# Reading a nanobody interface, one mutant at a time

The target is a Glyoxalase/Bleomycin resistance-like N-terminal domain-containing protein.

Target sequence: MPRVSHFDIPVDDPARAQKFYEEVFDWKFDKWDGPMDYWLVKTGDDEPGINGGLSKRIPGQMGITNTINVPSVDEFTKKVIEKGGQLIVPKIAISKIGWFAQCMDTEGNAFGIIEMNEKAE

Starting nanobody, numbered sequentially along the chain: EVQLVESGGGLVQAGGSLRLSCAASGFTFDDVGEGWYRQAPGKQRVVVASIFSDGSTYYPDSVKGRFTISRDNAKNTVYLQMNSLKPEDTAVYYCAKLLLIYFRFVLHWGQGTQVTVSS

Co-folded model of the target and the binder:
Amino acid sequence: MPRVSHFDIPVDDPARAQKFYEEVFDWKFDKWDGPMDYWLVKTGDDEPGINGGLSKRIPGQMGITNTINVPSVDEFTKKVIEKGGQLIVPKIAISKIGWFAQCMDTEGNAFGIIEMNEKAE
Amino acid sequence: EVQLVESGGGLVQAGGSLRLSCAASGFTFDDVGEGWYRQAPGKQRVVVASIFSDGSTYYPDSVKGRFTISRDNAKNTVYLQMNSLKPEDTAVYYCAKLLLIYFRFVLHWGQGTQVTVSS
Repeated sequence: MPRVSHFDIPVDDPARAQKFYEEVFDWKFDKWDGPMDYWLVKTGDDEPGINGGLSKRIPGQMGITNTINVPSVDEFTKKVIEKGGQLIVPKIAISKIGWFAQCMDTEGNAFGIIEMNEKAE
Repeated sequence: EVQLVESGGGLVQAGGSLRLSCAASGFTFDDVGEGWYRQAPGKQRVVVASIFSDGSTYYPDSVKGRFTISRDNAKNTVYLQMNSLKPEDTAVYYCAKLLLIYFRFVLHWGQGTQVTVSS
């Protein structure tokens, strides 16, 4: 069953934003050990919920985006288009993680879909 | 900061050809590819060509066989060759860098170049 598994918050000042979410909701942040500044957002330990990420805003990026786990990016890309959505970034492999596509819904909101597969190349 | 500048747009008669260029400058992130997108009046922006770091390409059926994306890494430039142009190809054309940040795919856009195809 496709569910939202990740959210991404674009921010202008990472330190300011992290302090806000930590103080209001007790969220935890762990800086990703990768080529670009990105913080993993942990919203809980034991209760139901989803985790996400936080990164510096890219010009033109306006809002939070969700990524939905799907059993097949090929199948769900077709469904998205058939139901009035659009493909923005076609299927691409994220090495060792899975296949990803970026879509737009009927309202103009961007979102991602991902098919988890450790053998993606 | 990455800067992308499209050029080569203009007015062309149906059946004609145009070649768009996208020059990149500034600091670049680790990218996974480049793409060309278009936006017709009153419509959402859609992909018309992608080229990935491994050299593979993608084209939607509406342009397959007519459009060709290519990359000149020495000039840090991406091209879109558009042949057999039709009035429905009229749009503002944008290039983009495709960036991967952890598990999030981000597009860094250019300013766009107008292509108008007259009948």

Every structure and effect here is computed rather than measured, and rests on how a predictive model rates the interface.

## 1. Asp30→Ser/Arg104→Thr

How would you characterise the effect of Asp30→Ser/Arg104→Thr on the nanobody's binding? Neutral: predicted binding is about the same, and the starting design remains our reference, the design to beat.

In the binder's CDR3 loop, Arg104 lies against target Asp8 and hydrogen-bonds to target Ser55 and Gln61. The shorter threonine keeps only the Asp8 contact. In CDR1, Ser30 meets target Met36, where aspartate had no steady partner. A gain may offset a loss, but this mutant cannot separate them.

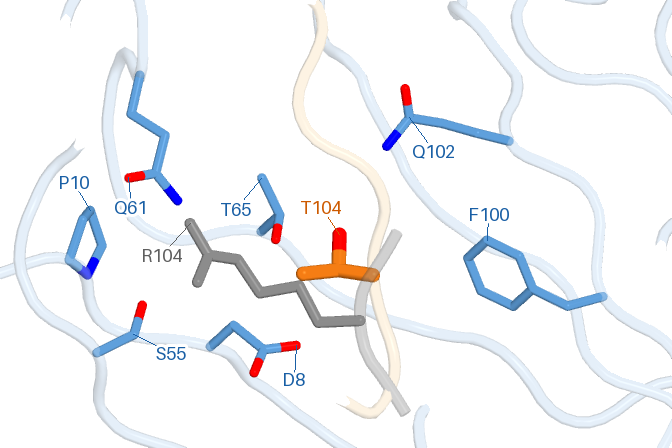
Arg104→Thr near target Asp8, Ser55 and Gln61, with the old side chain gray, the new one orange and target residues blue. Here and below, any dashes link polar atoms that lie close in one sampled model; the description keeps to bonds found in a majority of the models.

## 2. Leu100→Pro/Ile101→Leu

What happens to binding with Leu100→Pro/Ile101→Leu? It is predicted to go up, and this mutant becomes the reference.

Proline gives up leucine's contact with target Ile94 and only grazes the target loop around Pro35. Binder Leu101 keeps isoleucine's partners, target Met36 and Tyr38, and adds Ser55. Proline may restrain CDR3 while leucine's different branching improves the fit, though neither is tested alone here.

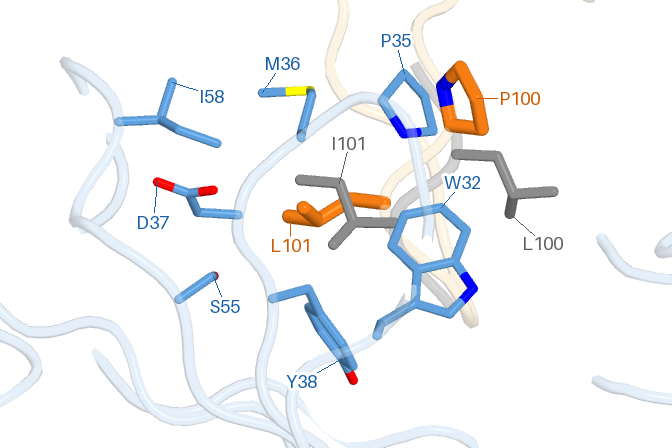
Leu100→Pro/Ile101→Leu beside target Pro35, Met36, Tyr38 and Ser55.

## 3. Ser50→Thr/Tyr102→Gly

Does Ser50→Thr/Tyr102→Gly make the association less stable? No, the modelled association becomes more stable, and both replacements are carried forward.

Position 50, in CDR2, touches target Pro90 either way. Binder Tyr102 rests against target His6, Trp32, Tyr38 and Leu40, whereas glycine makes hardly any contact. Its neighbour Phe103 now reaches target Trp32 and leaves Thr67. Removing a ring perhaps lets the loop settle differently, but threonine may contribute too.

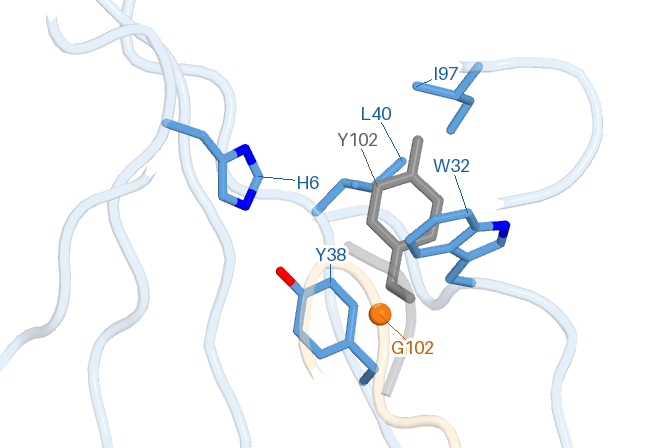
Tyr102→Gly among target His6, Trp32, Tyr38 and Leu40.

## 4. Pro100→Leu/Arg104→Thr

Would Pro100→Leu/Arg104→Thr make a stronger or a weaker candidate? Weaker, the prediction suggests, so the reference stands.

Binder Pro100 touches target Pro35 in this model, while leucine only brushes target Met36. Thr104 stays against target Asp8 but trades arginine's hydrogen bond to Gln61 for one to Gln102. Binder Leu101 also loses target Tyr38, so the disturbance seems to spread along CDR3.

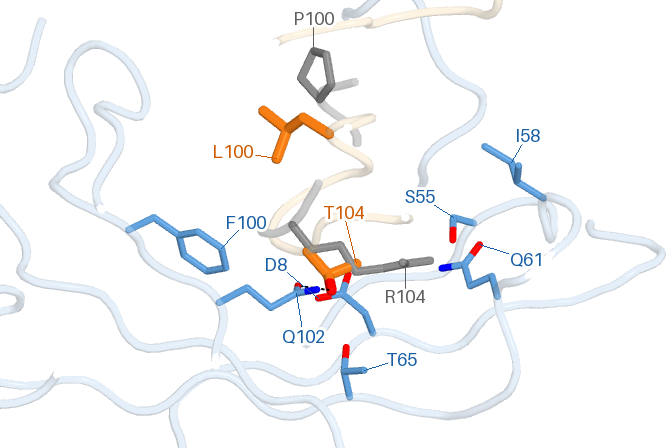
Pro100→Leu/Arg104→Thr with target Asp8, Gln61 and Gln102.

## 5. Tyr58→Trp

If Tyr58→Trp were the only difference from the reference, would binding remain the same? No, it is predicted to increase, and Trp58 joins the reference.

Both rings at this CDR2 position lie on target Leu87 and Pro90. With the partners unchanged, a reasonable inference is that the broader indole covers this nonpolar patch more fully. Proline rings often sit well against aromatic faces.

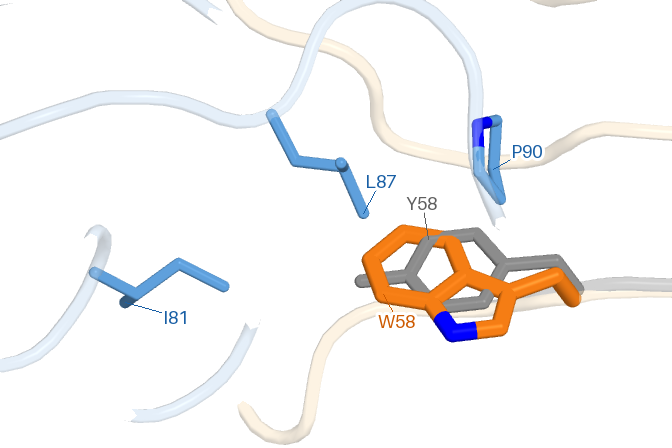
Tyr58→Trp beside target Leu87 and Pro90.

## 6. Phe105→Trp

How should we describe the effect of Phe105→Trp? Unfavourable: computed binding suffers, and phenylalanine stays.

Either ring meets target Val89, Ile92 and Phe100, and the backbone hydrogen bond to target Gln102 survives. Elsewhere, however, binder Leu98 loses target Val89, and binder Asp30 loses target Pro35. Phenylalanine may already fill this hydrophobic site, so that a larger ring nudges other parts of the binder away.

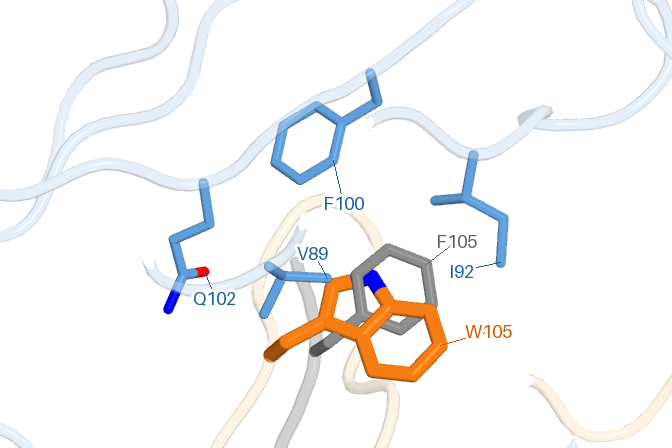
Phe105→Trp among target Val89, Ile92, Phe100 and Gln102.

## 7. Pro100→Leu

Where does binding go with Pro100→Leu alone? Down, according to the prediction, and the reference keeps its proline.

Proline only skims target Met36, whereas leucine rests on target Ile94, and binder Leu99 gains a contact with Met36. These added contacts do not explain the decline. Proline's value plausibly lies in restricting the backbone, holding CDR3 in a useful shape.

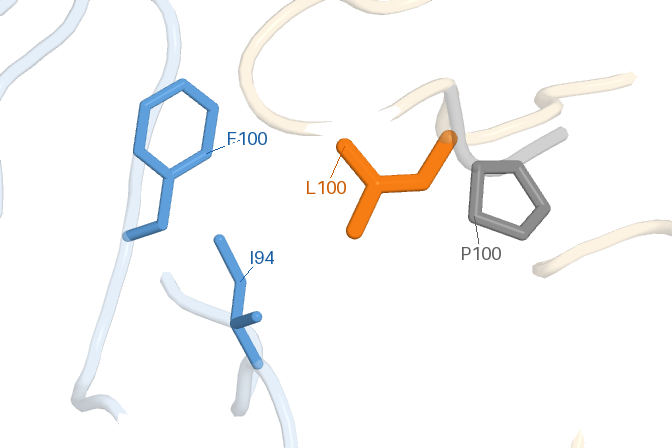
Pro100→Leu near target Ile94 and Phe100.

## 8. Arg104→Thr/Phe105→Trp

Is the complex less stable with Arg104→Thr/Phe105→Trp? Yes, it is modelled as less stable, and neither replacement is kept.

Thr104 hydrogen-bonds to target Gln102 in place of Ser55 and Gln61. Trp105 retains phenylalanine's partners, but in CDR1, Asp30 and Val32 part from target Pro35 and Ile92, respectively. Shrinking the neighbouring side chain evidently does not rescue the larger ring.

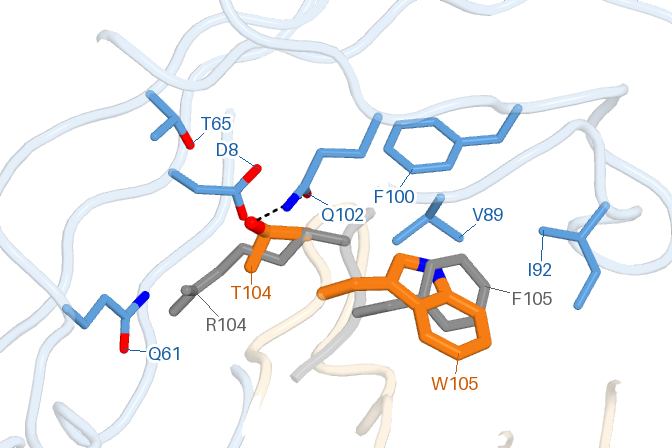
Arg104→Thr/Phe105→Trp with target Gln61, Val89, Ile92 and Gln102.

## 9. Leu101→Ile/Phe105→Trp

Is Leu101→Ile/Phe105→Trp a stronger or a weaker candidate? Far weaker, by prediction, and the reference is unchanged.

Ile101 holds target Met36 and Tyr38 but misses Ser55. Trp105 keeps the local contacts, while binder Asp30, Val32 and Leu98 lose theirs. The drop exceeds that for Trp105 alone, suggesting that leucine suits position 101 better than isoleucine, which branches closer to the backbone.

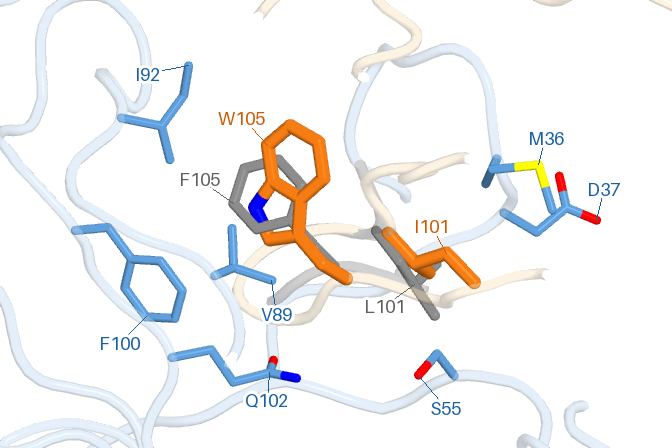
Leu101→Ile/Phe105→Trp with target Met36, Ser55, Val89 and Phe100.

## 10. Asp30→Ser/Phe105→Trp

With only Asp30→Ser/Phe105→Trp changed, would binding hold steady? No, it is expected to decrease, so we keep the reference.

Asp30 touches target Pro35, but serine finds no lasting partner. Trp105 occupies the usual site, and binder Val32 and Leu98 lose target Ile92 and Val89. The outcome resembles that of Trp105 alone, leaving no clear sign of a separate effect from serine.

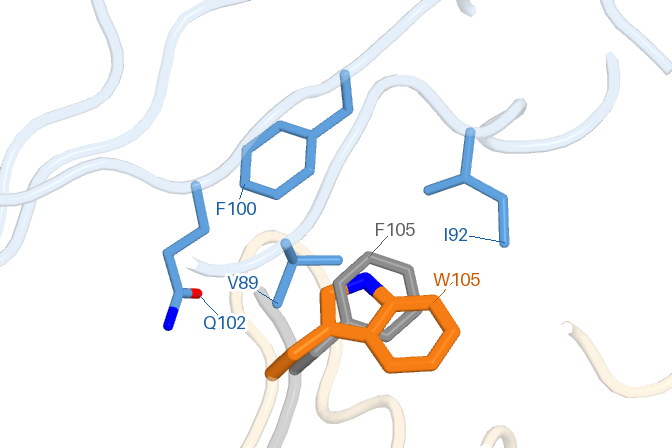
Phe105→Trp beside target Val89, Ile92 and Phe100.

## 11. Pro100→Leu/Phe105→Trp

What sort of effect does Pro100→Leu/Phe105→Trp have? A very unfavourable one: predicted binding suffers greatly, and the pair is set aside.

Leu100 reaches target Ile94 instead of grazing Met36. Trp105 keeps its hydrophobic partners and touches target Gln102, but the backbone hydrogen bond to that residue is gone. Each replacement is harmful alone, and a looser loop carrying a bulkier ring may pull the backbone out of position.

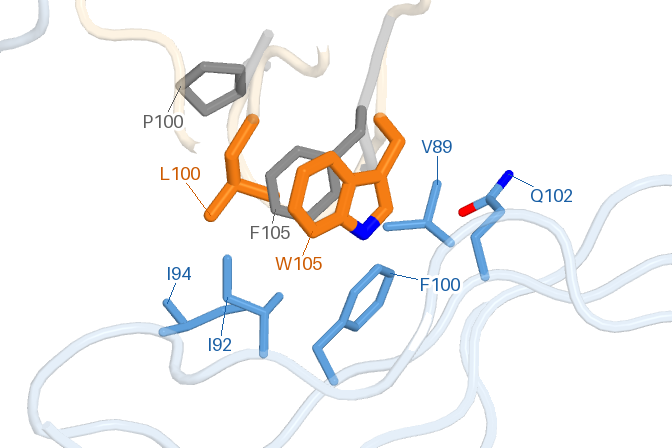
Pro100→Leu/Phe105→Trp with target Ile92, Ile94, Phe100 and Gln102.

## 12. Trp58→Ile/Phe105→Ser

What becomes of binding with Trp58→Ile/Phe105→Ser? It is predicted to fall steeply, and the reference stands.

The binder cannot be placed with confidence, so there are no new contacts to read. The replacements remove the ring over target Leu87 and Pro90 and the ring among target Val89, Ile92 and Phe100. Losing that hydrophobic cover is a likely cause, though each replacement's share is unknown.

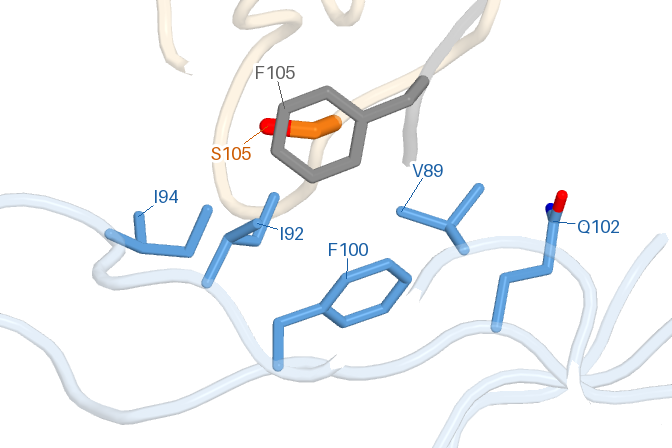
Phe105→Ser with target Val89, Ile92, Phe100 and Gln102.

## 13. Arg104→Thr

Does Arg104→Thr by itself destabilise the association? Yes, computed stability drops, and arginine stays.

Threonine touches target Asp8 but lacks arginine's hydrogen bonds to target Ser55 and Gln61, and binder Phe103 loses target Ile114. Arginine's long reach and polar tip seem to matter. In the first mutant, Ser30 or the different surrounding loop may have masked this cost.

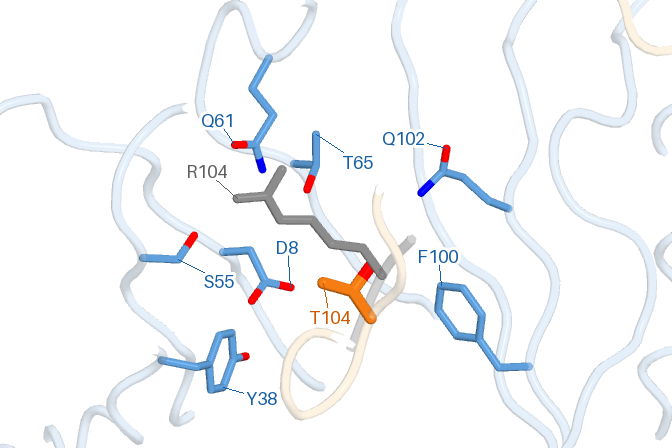
Arg104→Thr among target Asp8, Ser55 and Gln61.

## 14. Phe103→Leu/Arg104→Ile

Should we expect a stronger or a weaker binder from Phe103→Leu/Arg104→Ile? The model points to a weaker one, and neither replacement is retained.

Binder Phe103 contacts target His6, Trp32, Ile97 and Ile114. Leucine keeps His6 but otherwise shifts to target Thr67 and Phe100. Ile104 lies against target Asp8, with a side chain unable to form arginine's hydrogen bonds. Either change could account for the decline.

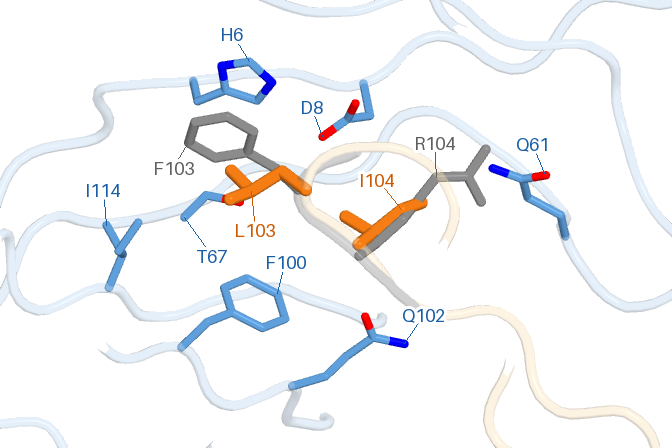
Phe103→Leu/Arg104→Ile with target His6, Asp8, Thr67 and Ile114.

## 15. Phe29→Tyr/Phe103→Thr

If Phe29→Tyr/Phe103→Thr were the sole difference, would binding be the same? No, the prediction is a large decrease, and the reference holds.

In CDR1, Tyr29 loses phenylalanine's contact with target Pro35. Thr103 keeps only target Ile97, probably being too small and polar to substitute for the ring. Binder Arg104 exchanges its usual hydrogen bonds for a salt bridge with target Asp8, which does not rescue the mutant. We cannot assign the loss to just one replacement.

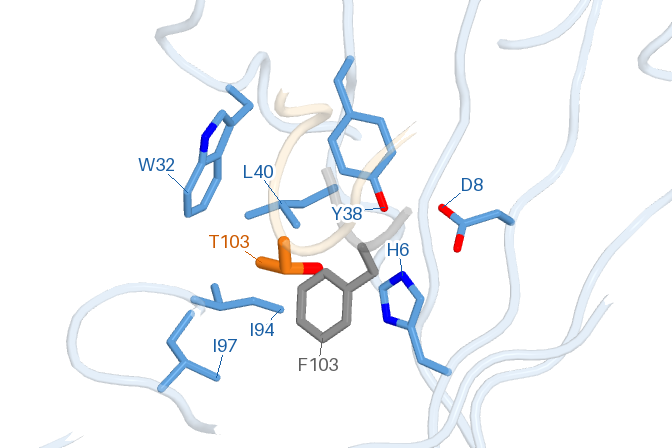
Phe103→Thr near target His6, Trp32 and Ile97.

## 16. Trp58→Tyr/Arg104→Thr

How would you judge the effect of Trp58→Tyr/Arg104→Thr? Unfavourable: modelled binding weakens, and the reference remains.

Tyr58 still meets target Leu87 and Pro90, with a smaller ring. Thr104 touches target Asp8 and forfeits the bonds to Ser55 and Gln61. The result agrees with the single replacements, which favour tryptophan and arginine at these positions.

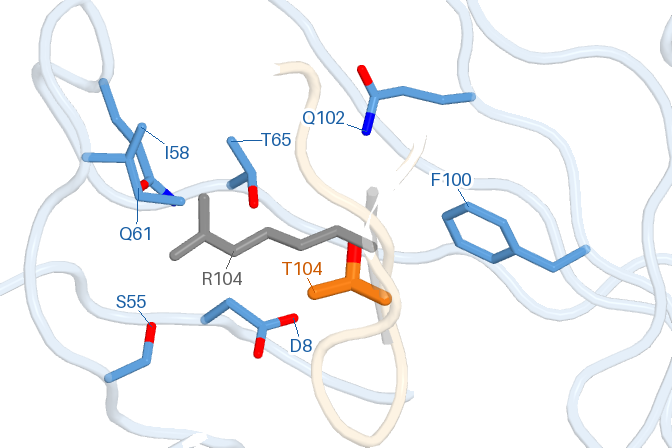
Arg104→Thr beside target Asp8, Ser55 and Gln61.

## 17. Trp58→Met

What does Trp58→Met do to binding? Predicted binding goes down sharply, so tryptophan stays.

Methionine keeps target Pro90 but loses Leu87. Changes reach CDR3 too, where Phe103, Arg104 and Phe105 lose target Ile114, Ser55 and Val89, respectively. Hydrophobicity alone appears insufficient at position 58; a broad, rigid ring may help orient the whole binder.

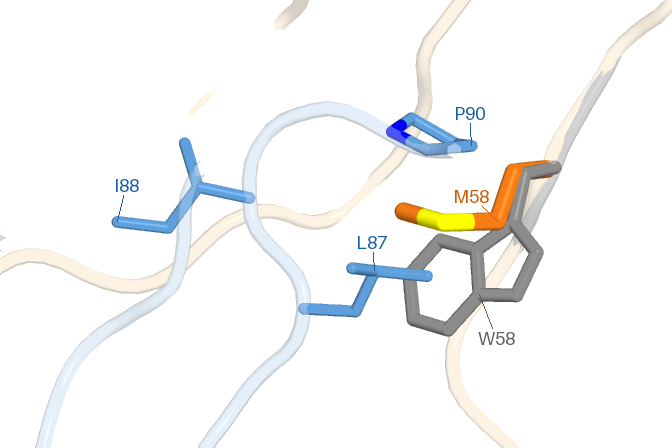
Trp58→Met near target Leu87, Ile88 and Pro90, with the old binder laid onto the new pose.

## 18. Thr50→Ser/Val106→Ile

Does Thr50→Ser/Val106→Ile loosen the association? Yes, it is predicted to be less stable, and neither replacement is adopted.

Position 50 still touches target Pro90, and position 106 still touches target Met36 and Ile58, although binder Asp30 loses target Pro35. The local contacts offer no explanation, and we cannot tell whether removing a carbon at one site or adding it at the other matters more.

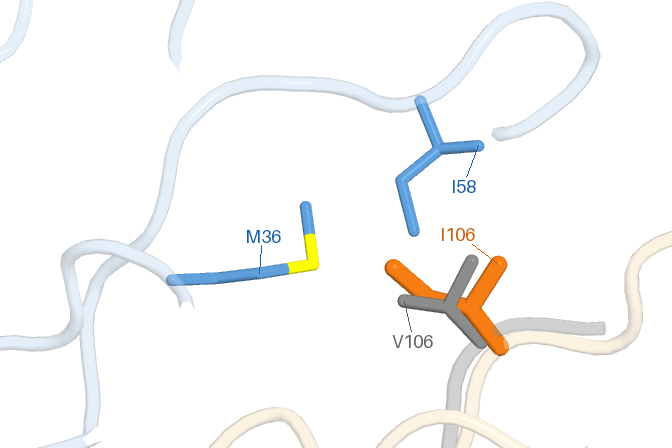
Val106→Ile beside target Met36 and Ile58.

## 19. Pro100→Met/Val106→Tyr

Would Pro100→Met/Val106→Tyr bind more strongly or more weakly? More weakly, in the prediction, and the reference is kept.

Like proline, Met100 scarcely meets the target, but it lacks proline's backbone restraint. Tyr106 keeps target Ile58 and loses Met36, while binder Phe103 loses target Trp32. A freer loop, an oversized side chain at 106, or both could be responsible.

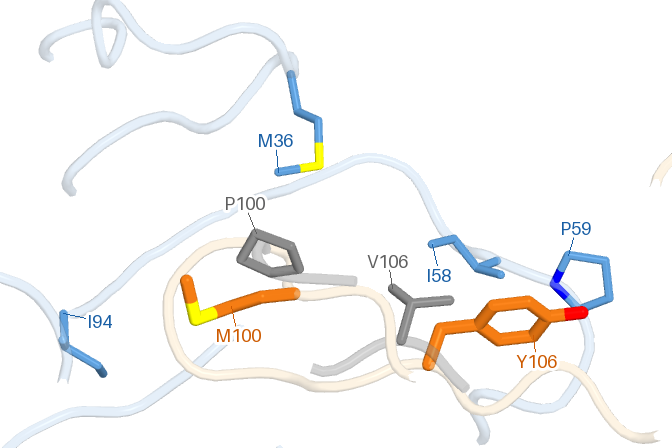
Pro100→Met/Val106→Tyr with target Met36, Ile58 and Ile94.

## What does this target want from a binder?

The best design is mutant 5, which carries Ser50→Thr/Tyr58→Trp/Leu100→Pro/Ile101→Leu/Tyr102→Gly. Its interface is confidently modelled, and its predicted binding is far better than the starting design's.

Final sequence: EVQLVESGGGLVQAGGSLRLSCAASGFTFDDVGEGWYRQAPGKQRVVVATIFSDGSTWYPDSVKGRFTISRDNAKNTVYLQMNSLKPEDTAVYYCAKLLPLGFRFVLHWGQGTQVTVSS

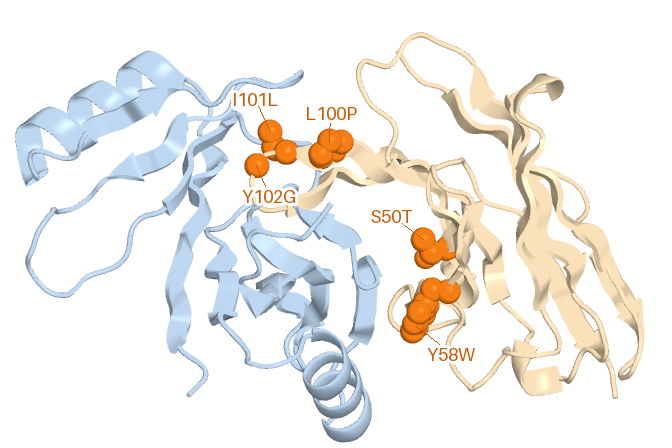
The final complex, with the target pale blue, the binder pale orange and the side chains that differ from the start as orange spheres.

The predictions favour aromatic rings sized to their sites. Binder position 58 does best with tryptophan over target Leu87 and Pro90. Position 105 prefers phenylalanine among target Val89, Ile92 and Phe100, with its backbone bonded to Gln102. Binder Phe103, against target His6, Trp32, Ile97 and Ile114, also looks worth keeping, though it is replaced only in pairs.

Around these rings, they favour proline at 100, probably for loop shape, leucine at 101, and a long hydrogen-bond donor, arginine, at 104. Binder Thr50, Gly102 and Val106 belong to the preferred combination without being tested singly. Framework Tyr37 and Gln44, never varied, add hydrogen bonds to the target's Ile88 backbone and to its Gln86.

The predictions argue against giving up the ring at 58, enlarging the ring at 105, shortening Arg104, or trading Pro100 for a side chain merely because it touches more of the target.